Interviewer: The target is D-alanyl carrier protein: MKEKVLEIFIEVTGNDEISEDLDLNLFDAGLLDSLAIIEVLLQLEEKLGIKLQPTDLEREDMSTVNKLTAFLENRK

The starting nanobody is: QLQLVESGGGLVQAGGSMRLSCAASRNIALLVVGWHRQAPGKQRELVAKILRGSTDYADSVKGRFTISRDNTKNTVYLQMNSLKVEDTAVYYCAAGAWSGYYDYWGQGTQVTVSS

In silico complex, binder last:
């Protein structure tokens, strides 16, 4: 799960330095904006079959690689 | 990369009606869109927001203003009825993935309500 989430964030942001700190807050770093958020959600469906809308999670759940990974692993 | 352009503002008599449009350069169907306003000497305030089909309004405009969305045109509207002088402000369209986190703003359109 974590490896796929990392790959998606790198692809969407164009920033491979994310791999150096999986707890980096991507909003505070200026790496995620609202269009990037939508693209991440679309790639979760495309690559992992996980269909999410912004109303299905909180902004904080997407703020780091580790937090989004934990969110995805804890849902049913 | 998302551009928002407001239109439809102008001068209107108190008690009148006006419709504002917010045209987006890309699909905004999944985004929250909010109309904000800023009167002279005041802080910017949220007036109305729409997320999919869910709408919410400031108490000062409930029953008078209606926000709506046409996703085929990537456009959000604000229908303003029973306008008051107190509604005079620059109106801004804004969009983001979550309410309260608007990444994209238009330039604003002036609405002036004369008595």

All structures and binding outcomes here are computed predictions, not measurements.

Numbering each chain sequentially, what does L30D in the binder's CDR1 loop do?

Designer: It gives a better predicted binder, which becomes the parent sequence. Leucine rests against target I38, whereas aspartate only grazes I38 and P54. The gains appear elsewhere: binder R26 reaches target L35, and binder Y104 adds contact with target S34 and a hydrogen bond to the L35 backbone. The benefit may therefore come from how the binder settles as a whole.

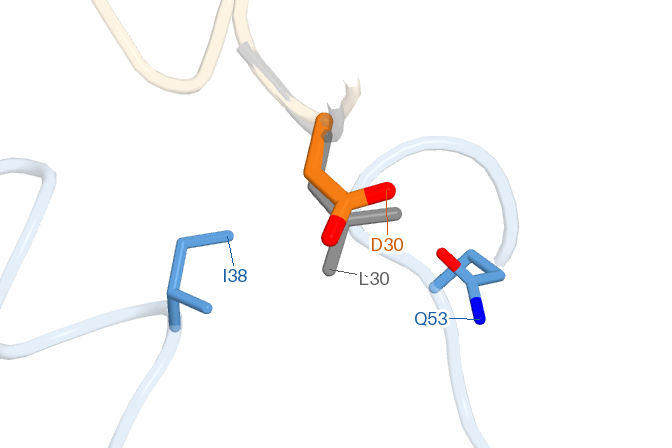
Binder substitution L30D is shown with the old side chain gray, the new one orange, and target I38 and Q53 blue. The close-ups each come from a single predicted structure, whose polar contacts are dashed; some don't hold up in repeat predictions, and the text doesn't count them.

Interviewer: What about L51R in CDR2 together with W98F in CDR3?

Designer: That variant ranks far higher, and both substitutions are kept. Leucine hardly reaches target T55, while the longer arginine lies against P54 and T55. Phenylalanine gives up tryptophan's contact with target F27 and its hydrogen bonds to the P54 and L57 backbones, but nestles among I37, P54, L57, E58, R59 and M62. Binder A97 gains contact with target I38, and binder D103 loses contact with target D33. The smaller ring may fit better, though either substitution could be responsible.

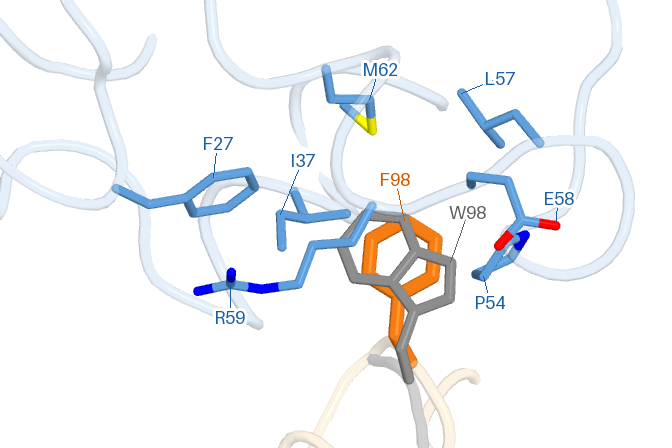
Binder substitution W98F is shown among target F27, I37, P54, L57, E58, R59 and M62.

Interviewer: How does G53T in CDR2 fare with S99D and Y102W in CDR3?

Designer: The result is a better predicted binder, so all three join the parent sequence. None of these positions touches the target consistently, before or after. Binder Y104 gains a hydrogen bond to the backbone of target S34, which could reflect a change in loop shape, but direct contacts don't explain the improvement.

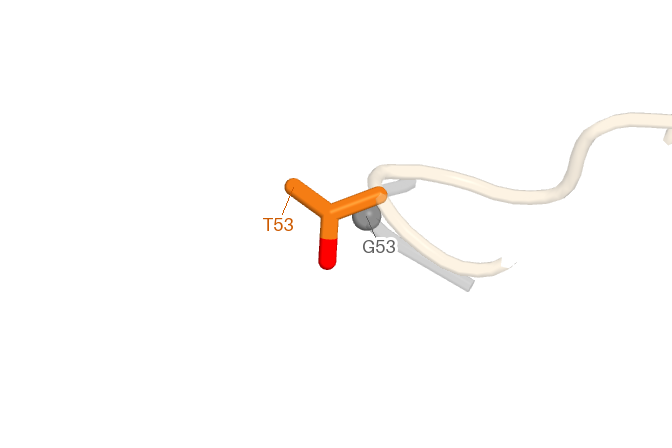
Binder substitution G53T is shown, with no target residue near enough to draw.

Interviewer: And D103S with Y104I, both in CDR3?

Designer: They rank far below the parent sequence. There, binder D103 hydrogen-bonds to both the side chain and backbone of target S34. Binder Y104 lies across target D33, S34 and L35, hydrogen-bonding to D33 and to the backbones of the other two. The variant can't be placed reliably, so its contacts are unknown. Serine is shorter and uncharged, and isoleucine has no hydroxyl, so the pair probably dismantles that network.

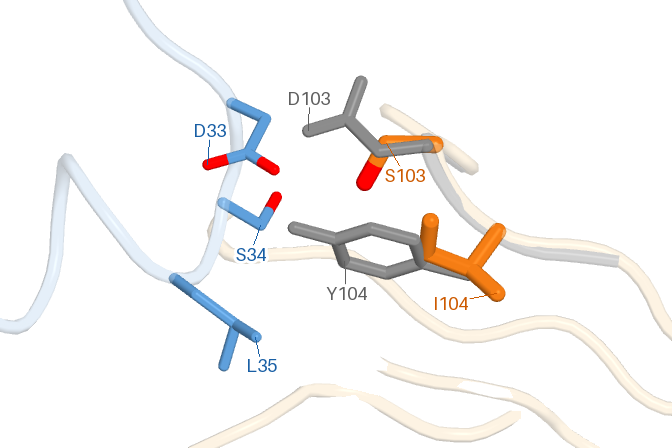
Binder substitutions Y104I and D103S are overlaid on the parent pose beside target D33, S34 and L35.

Interviewer: What happens with F98Y and Y104V?

Designer: This is a much poorer predicted binder. Tyrosine at 98 retains most of phenylalanine's contacts, losing target L57 but adding a hydrogen bond to the P54 backbone. Valine at 104 keeps none of the old hold on target D33, S34 and L35, and binder D30 and A97 both lose target I38. Losing the Y104 network looks the likelier cause, although the substitutions aren't separated.

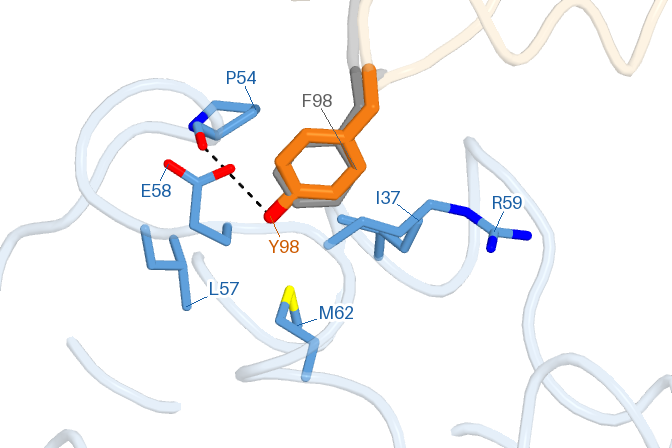
Binder substitution F98Y is shown with target I37, P54, L57, E58, R59 and M62.

Interviewer: Suppose D30Y is paired with Y101D in CDR3.

Designer: The pair ranks much lower. Binder D30 sits against target I38 in the current parent sequence, and tyrosine does too. Position 101 likewise touches target R59 before and after. Binder Y104 loses its hydrogen bond to the target S34 backbone, but these contacts explain little of so large a drop.

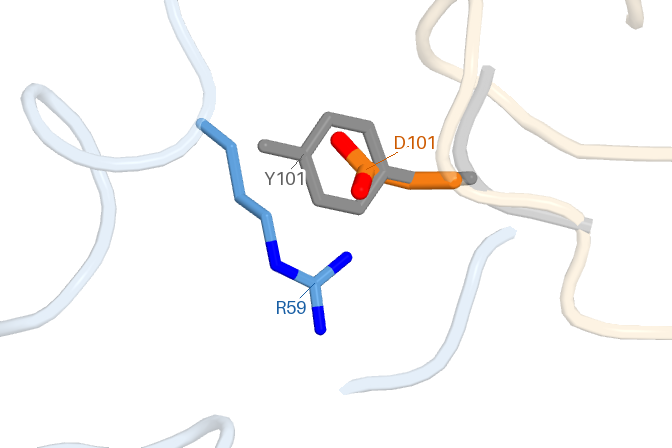
Binder substitution Y101D is shown next to target R59.

Interviewer: What do D30E, R51Y and A97I do, one in each CDR?

Designer: They make a far poorer predicted binder. Glutamate at 30 loses target I38, while tyrosine at 51 keeps target T55. Isoleucine at 97 preserves alanine's backbone hydrogen bond to target S34 and its contacts with S34, I37 and I38, and also reaches P54. Meanwhile, binder F98 loses target P54 and L57. One reading is that the branched side chain crowds its neighbour out of place.

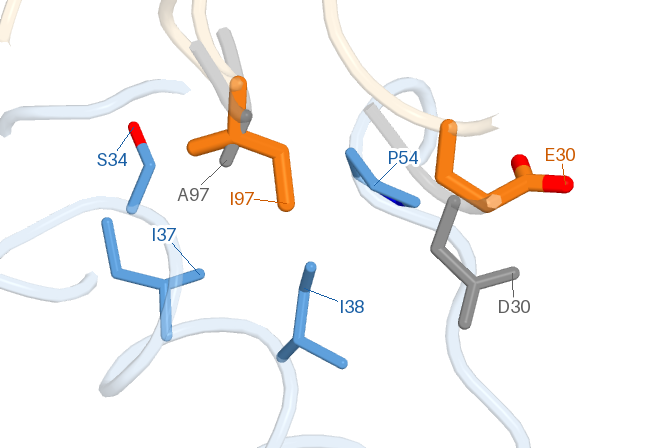
Binder substitutions A97I and D30E are shown with target S34, I37, I38 and P54.

Interviewer: How about A97D with Y101Q?

Designer: That ranks far lower, and no dependable binding arrangement emerges. In the parent sequence, binder A97 tucks against the target helix carrying S34, I37 and I38, and binder Y101 lies against target R59. Aspartate would bring a charge up to two hydrophobic isoleucines, and glutamine would remove the aromatic ring. Either could be costly.

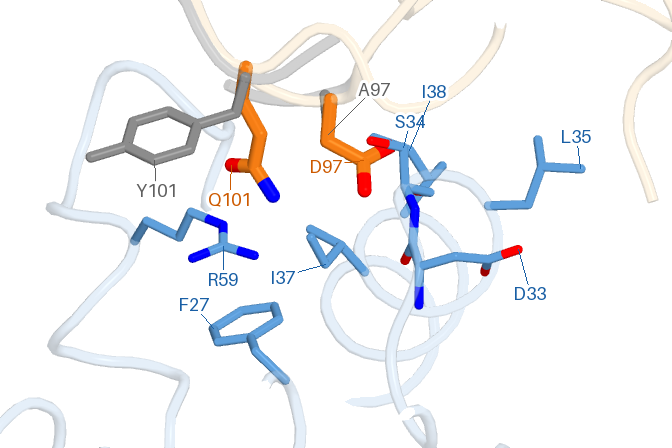
Binder substitutions A97D and Y101Q are overlaid on the parent pose, with target residues including S34, I37, I38 and R59.

Interviewer: And R52G in CDR2, with G100Y and Y101D in CDR3?

Designer: The variant is a much poorer predicted binder. Positions 52 and 100 make no lasting target contact in either form, and 101 still meets target R59, so the contacts leave the result unexplained. Adding one glycine and removing another may alter the loops' flexibility, and the ring at 101 is again missing.

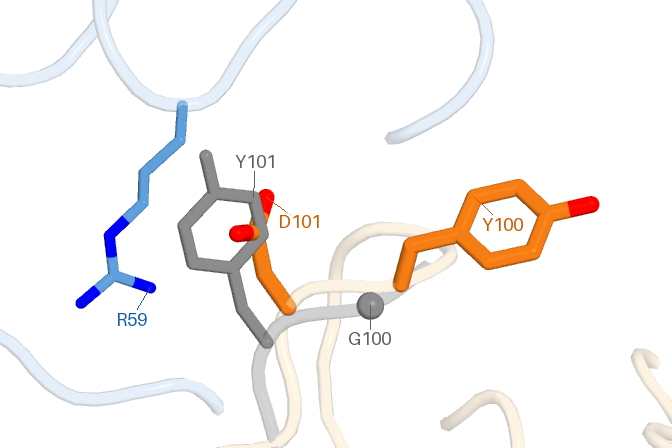
Binder substitutions Y101D and G100Y are shown with target R59.

Interviewer: What comes of R51L, T53G and W102F?

Designer: They rank lower than the parent sequence. The first two restore starting residues, and leucine only brushes target T55, where arginine makes fuller contact. Positions 53 and 102 still have no steady partner on the target. Binder Y104 loses the hydrogen bond to the target S34 backbone that appears when 53, 99 and 102 change together, which is consistent with indirect support from those positions.

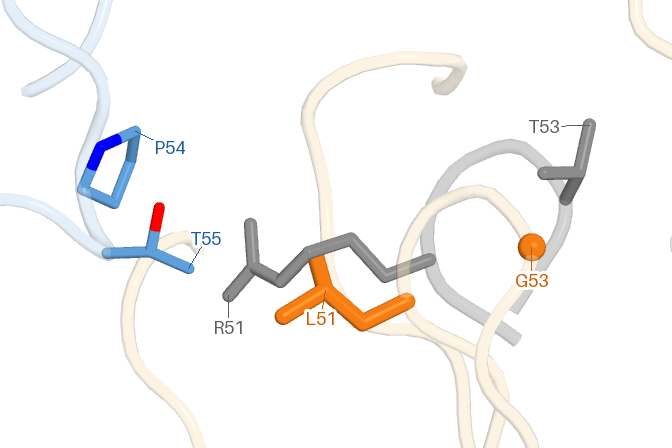
Binder substitutions R51L and T53G are shown with target P54 and T55.

Interviewer: What does F98N do alone?

Designer: It yields a far poorer predicted binder, with no trustworthy placement on the target. Phenylalanine spans target I37, P54, L57, E58, R59 and M62, a patch rich in nonpolar surface. Small, polar asparagine probably can't fill that space or repay the cost of shedding its water. As the only substitution, it shows that position 98 matters to the prediction.

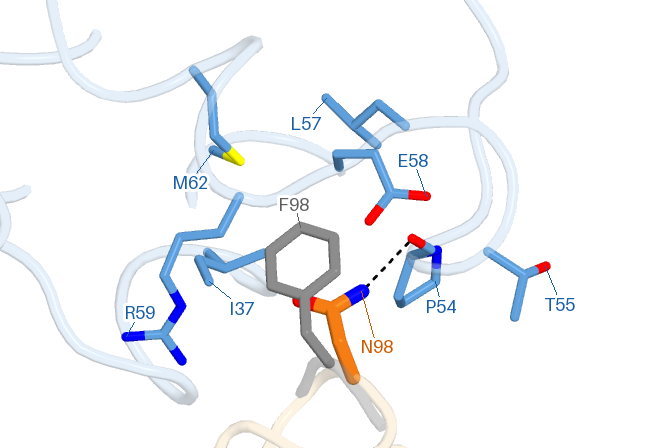
Binder substitution F98N is shown among target I37, P54, T55, L57, E58, R59 and M62.

Interviewer: And Y101D by itself?

Designer: It ranks much lower. Tyrosine lies against target R59, but aspartate only skims R59 and S34, and binder A97 loses target I38. An acid near an arginine might look attractive, yet a broad ring along that side chain seems to be worth more here. This substitution could also account for much of the drop in the two earlier variants containing it.

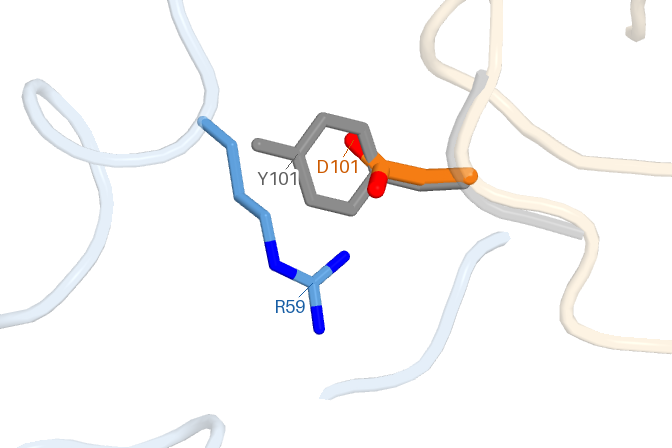
Binder substitution Y101D is shown beside target R59.

Interviewer: How does D103K fare?

Designer: It is a far poorer predicted binder, and its position on the target is uncertain. Aspartate can accept hydrogen bonds from both the hydroxyl and backbone amide of target S34. Lysine is longer and positively charged, and its side chain donates hydrogen bonds, so it presumably can't take over that role.

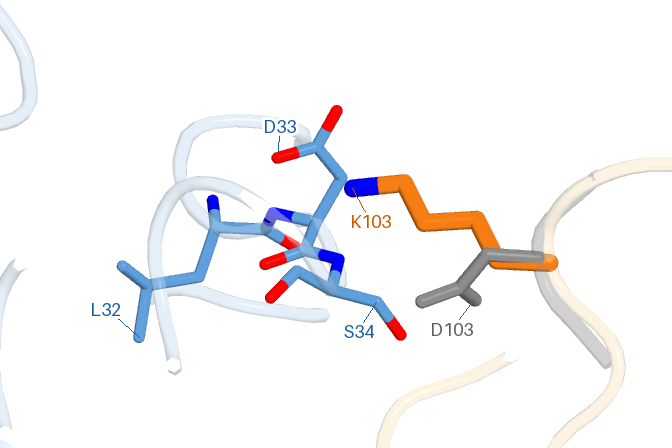
Binder substitution D103K is overlaid on the parent pose near target L32, D33 and S34.

Interviewer: What about L31H in CDR1 with R51K?

Designer: Together they rank far lower. Histidine keeps leucine's contact with target I38 and adds packing and a hydrogen bond to S34. However, binder A97, D103 and Y104 each lose a hydrogen bond to that same serine, even as D103 gains contact with target D33. Lysine at 51 loses target T55 despite keeping the positive charge. Histidine may disrupt the network around the serine, but lysine could share the blame.

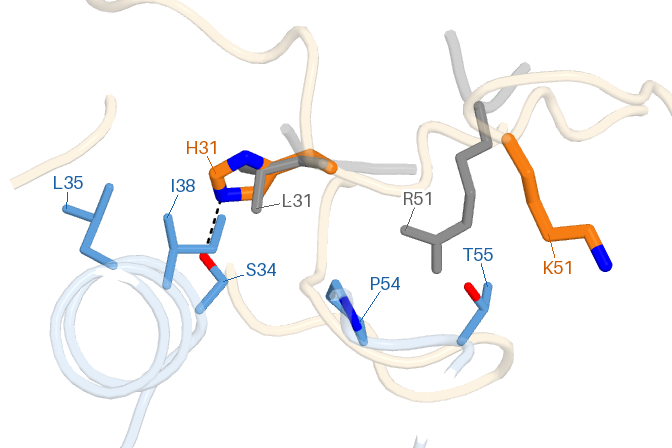
Binder substitutions L31H and R51K are shown with target S34, L35, I38, P54 and T55.

Interviewer: Suppose the substitutions are R51L, F98W and W102F.

Designer: Then it is a much poorer predicted binder. Tryptophan regains target F27 and the hydrogen bonds to the P54 and L57 backbones, leucine scarcely meets target T55, and 102 still has no steady contact. Binder A97 loses target I38, binder D103 loses its packing against target S34, and binder Y104 loses its bond to that serine's backbone. The earlier variant sharing R51L and W102F falls less, suggesting that tryptophan's bulk is a liability, though that variant also carries T53G.

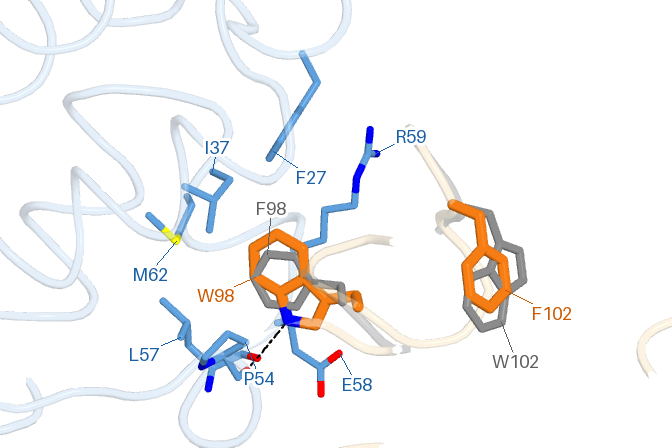
Binder substitutions F98W and W102F are shown with target F27, I37, P54, L57, E58, R59 and M62.

Interviewer: What happens with R26I in CDR1, plus G96E and A97R in CDR3?

Designer: The combination ranks far lower and can't be positioned with confidence. In the parent sequence, binder R26 touches target L35, while binder G96 grazes target S34 and binder A97 sits close against the helix. Two long, charged side chains may not fit where glycine and alanine do, although the effect of R26I can't be separated out.

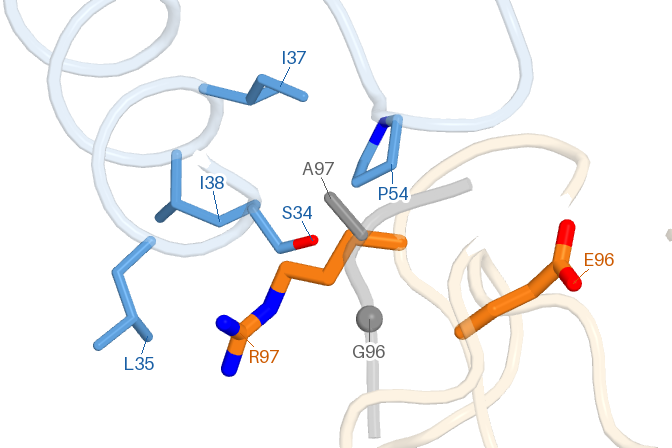
Binder substitutions A97R and G96E are shown with target S34, L35, I37, I38 and P54.

Interviewer: And A97G, D103A and Y104W?

Designer: That is a far poorer predicted binder, with a pose too uncertain to read contacts from. All three parent residues hydrogen-bond to target S34. Glycine removes the methyl group near target I37 and I38, alanine removes the carboxylate, and tryptophan swaps the phenol for a larger ring system. Together they probably undo the fit around the serine.

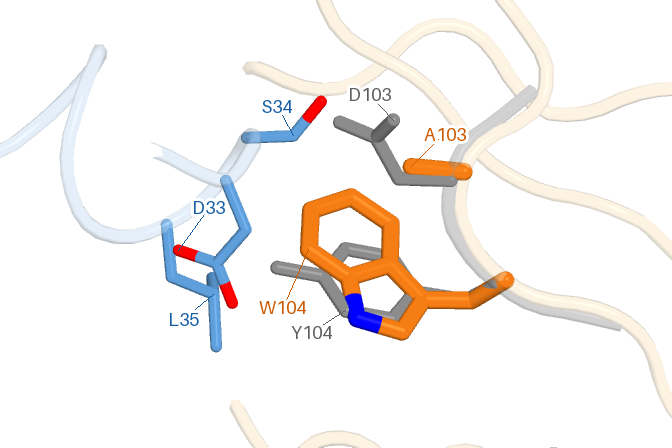
Binder substitutions Y104W and D103A are overlaid on the parent pose beside target D33, S34 and L35.

Interviewer: Which design ranks highest overall?

Designer: The one carrying L30D, L51R, G53T, W98F, S99D and Y102W. It is a far better predicted binder than the starting nanobody, with moderate confidence in its modelled interface. Its sequence is: QLQLVESGGGLVQAGGSMRLSCAASRNIADLVVGWHRQAPGKQRELVAKIRRTSTDYADSVKGRFTISRDNTKNTVYLQMNSLKVEDTAVYYCAAGAFDGYWDYWGQGTQVTVSS

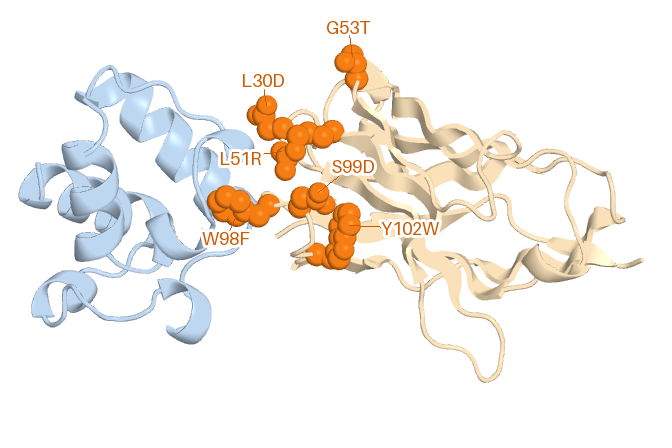
The whole final complex is shown with the target pale blue, the binder pale orange, and side chains that differ from the start as orange spheres.

Interviewer: What does this target want from a binder?

Designer: The predictions favor a CDR3 that holds two neighbouring patches. At target D33, S34 and L35, they favor hydrogen bonds from a short acid at binder 103, tyrosine at 104 and the backbone of 97, where a small alanine also fits against target I37 and I38. At the patch around target P54, L57, R59 and M62, they favor phenylalanine at binder 98, with tyrosine at 101 against target R59. Single substitutions give the clearest support for binder F98, Y101 and D103.

Around the edge, binder D30 ranks above leucine. The best design also has R26 on target L35, L31 on target I38 and R51 on target T55, plus T53, D99 and W102 without steady contacts, but the evidence for these comes only from combinations.

The predictions disfavor a small polar residue at binder 98, aspartate at 101 and lysine at 103. Less directly, they argue against bulk or charge at 96 and 97, tryptophan at 98, and replacing Y104. Variants that add a hydrogen bond while disturbing the network around target S34 rank far lower, so the predictions favor keeping that network intact.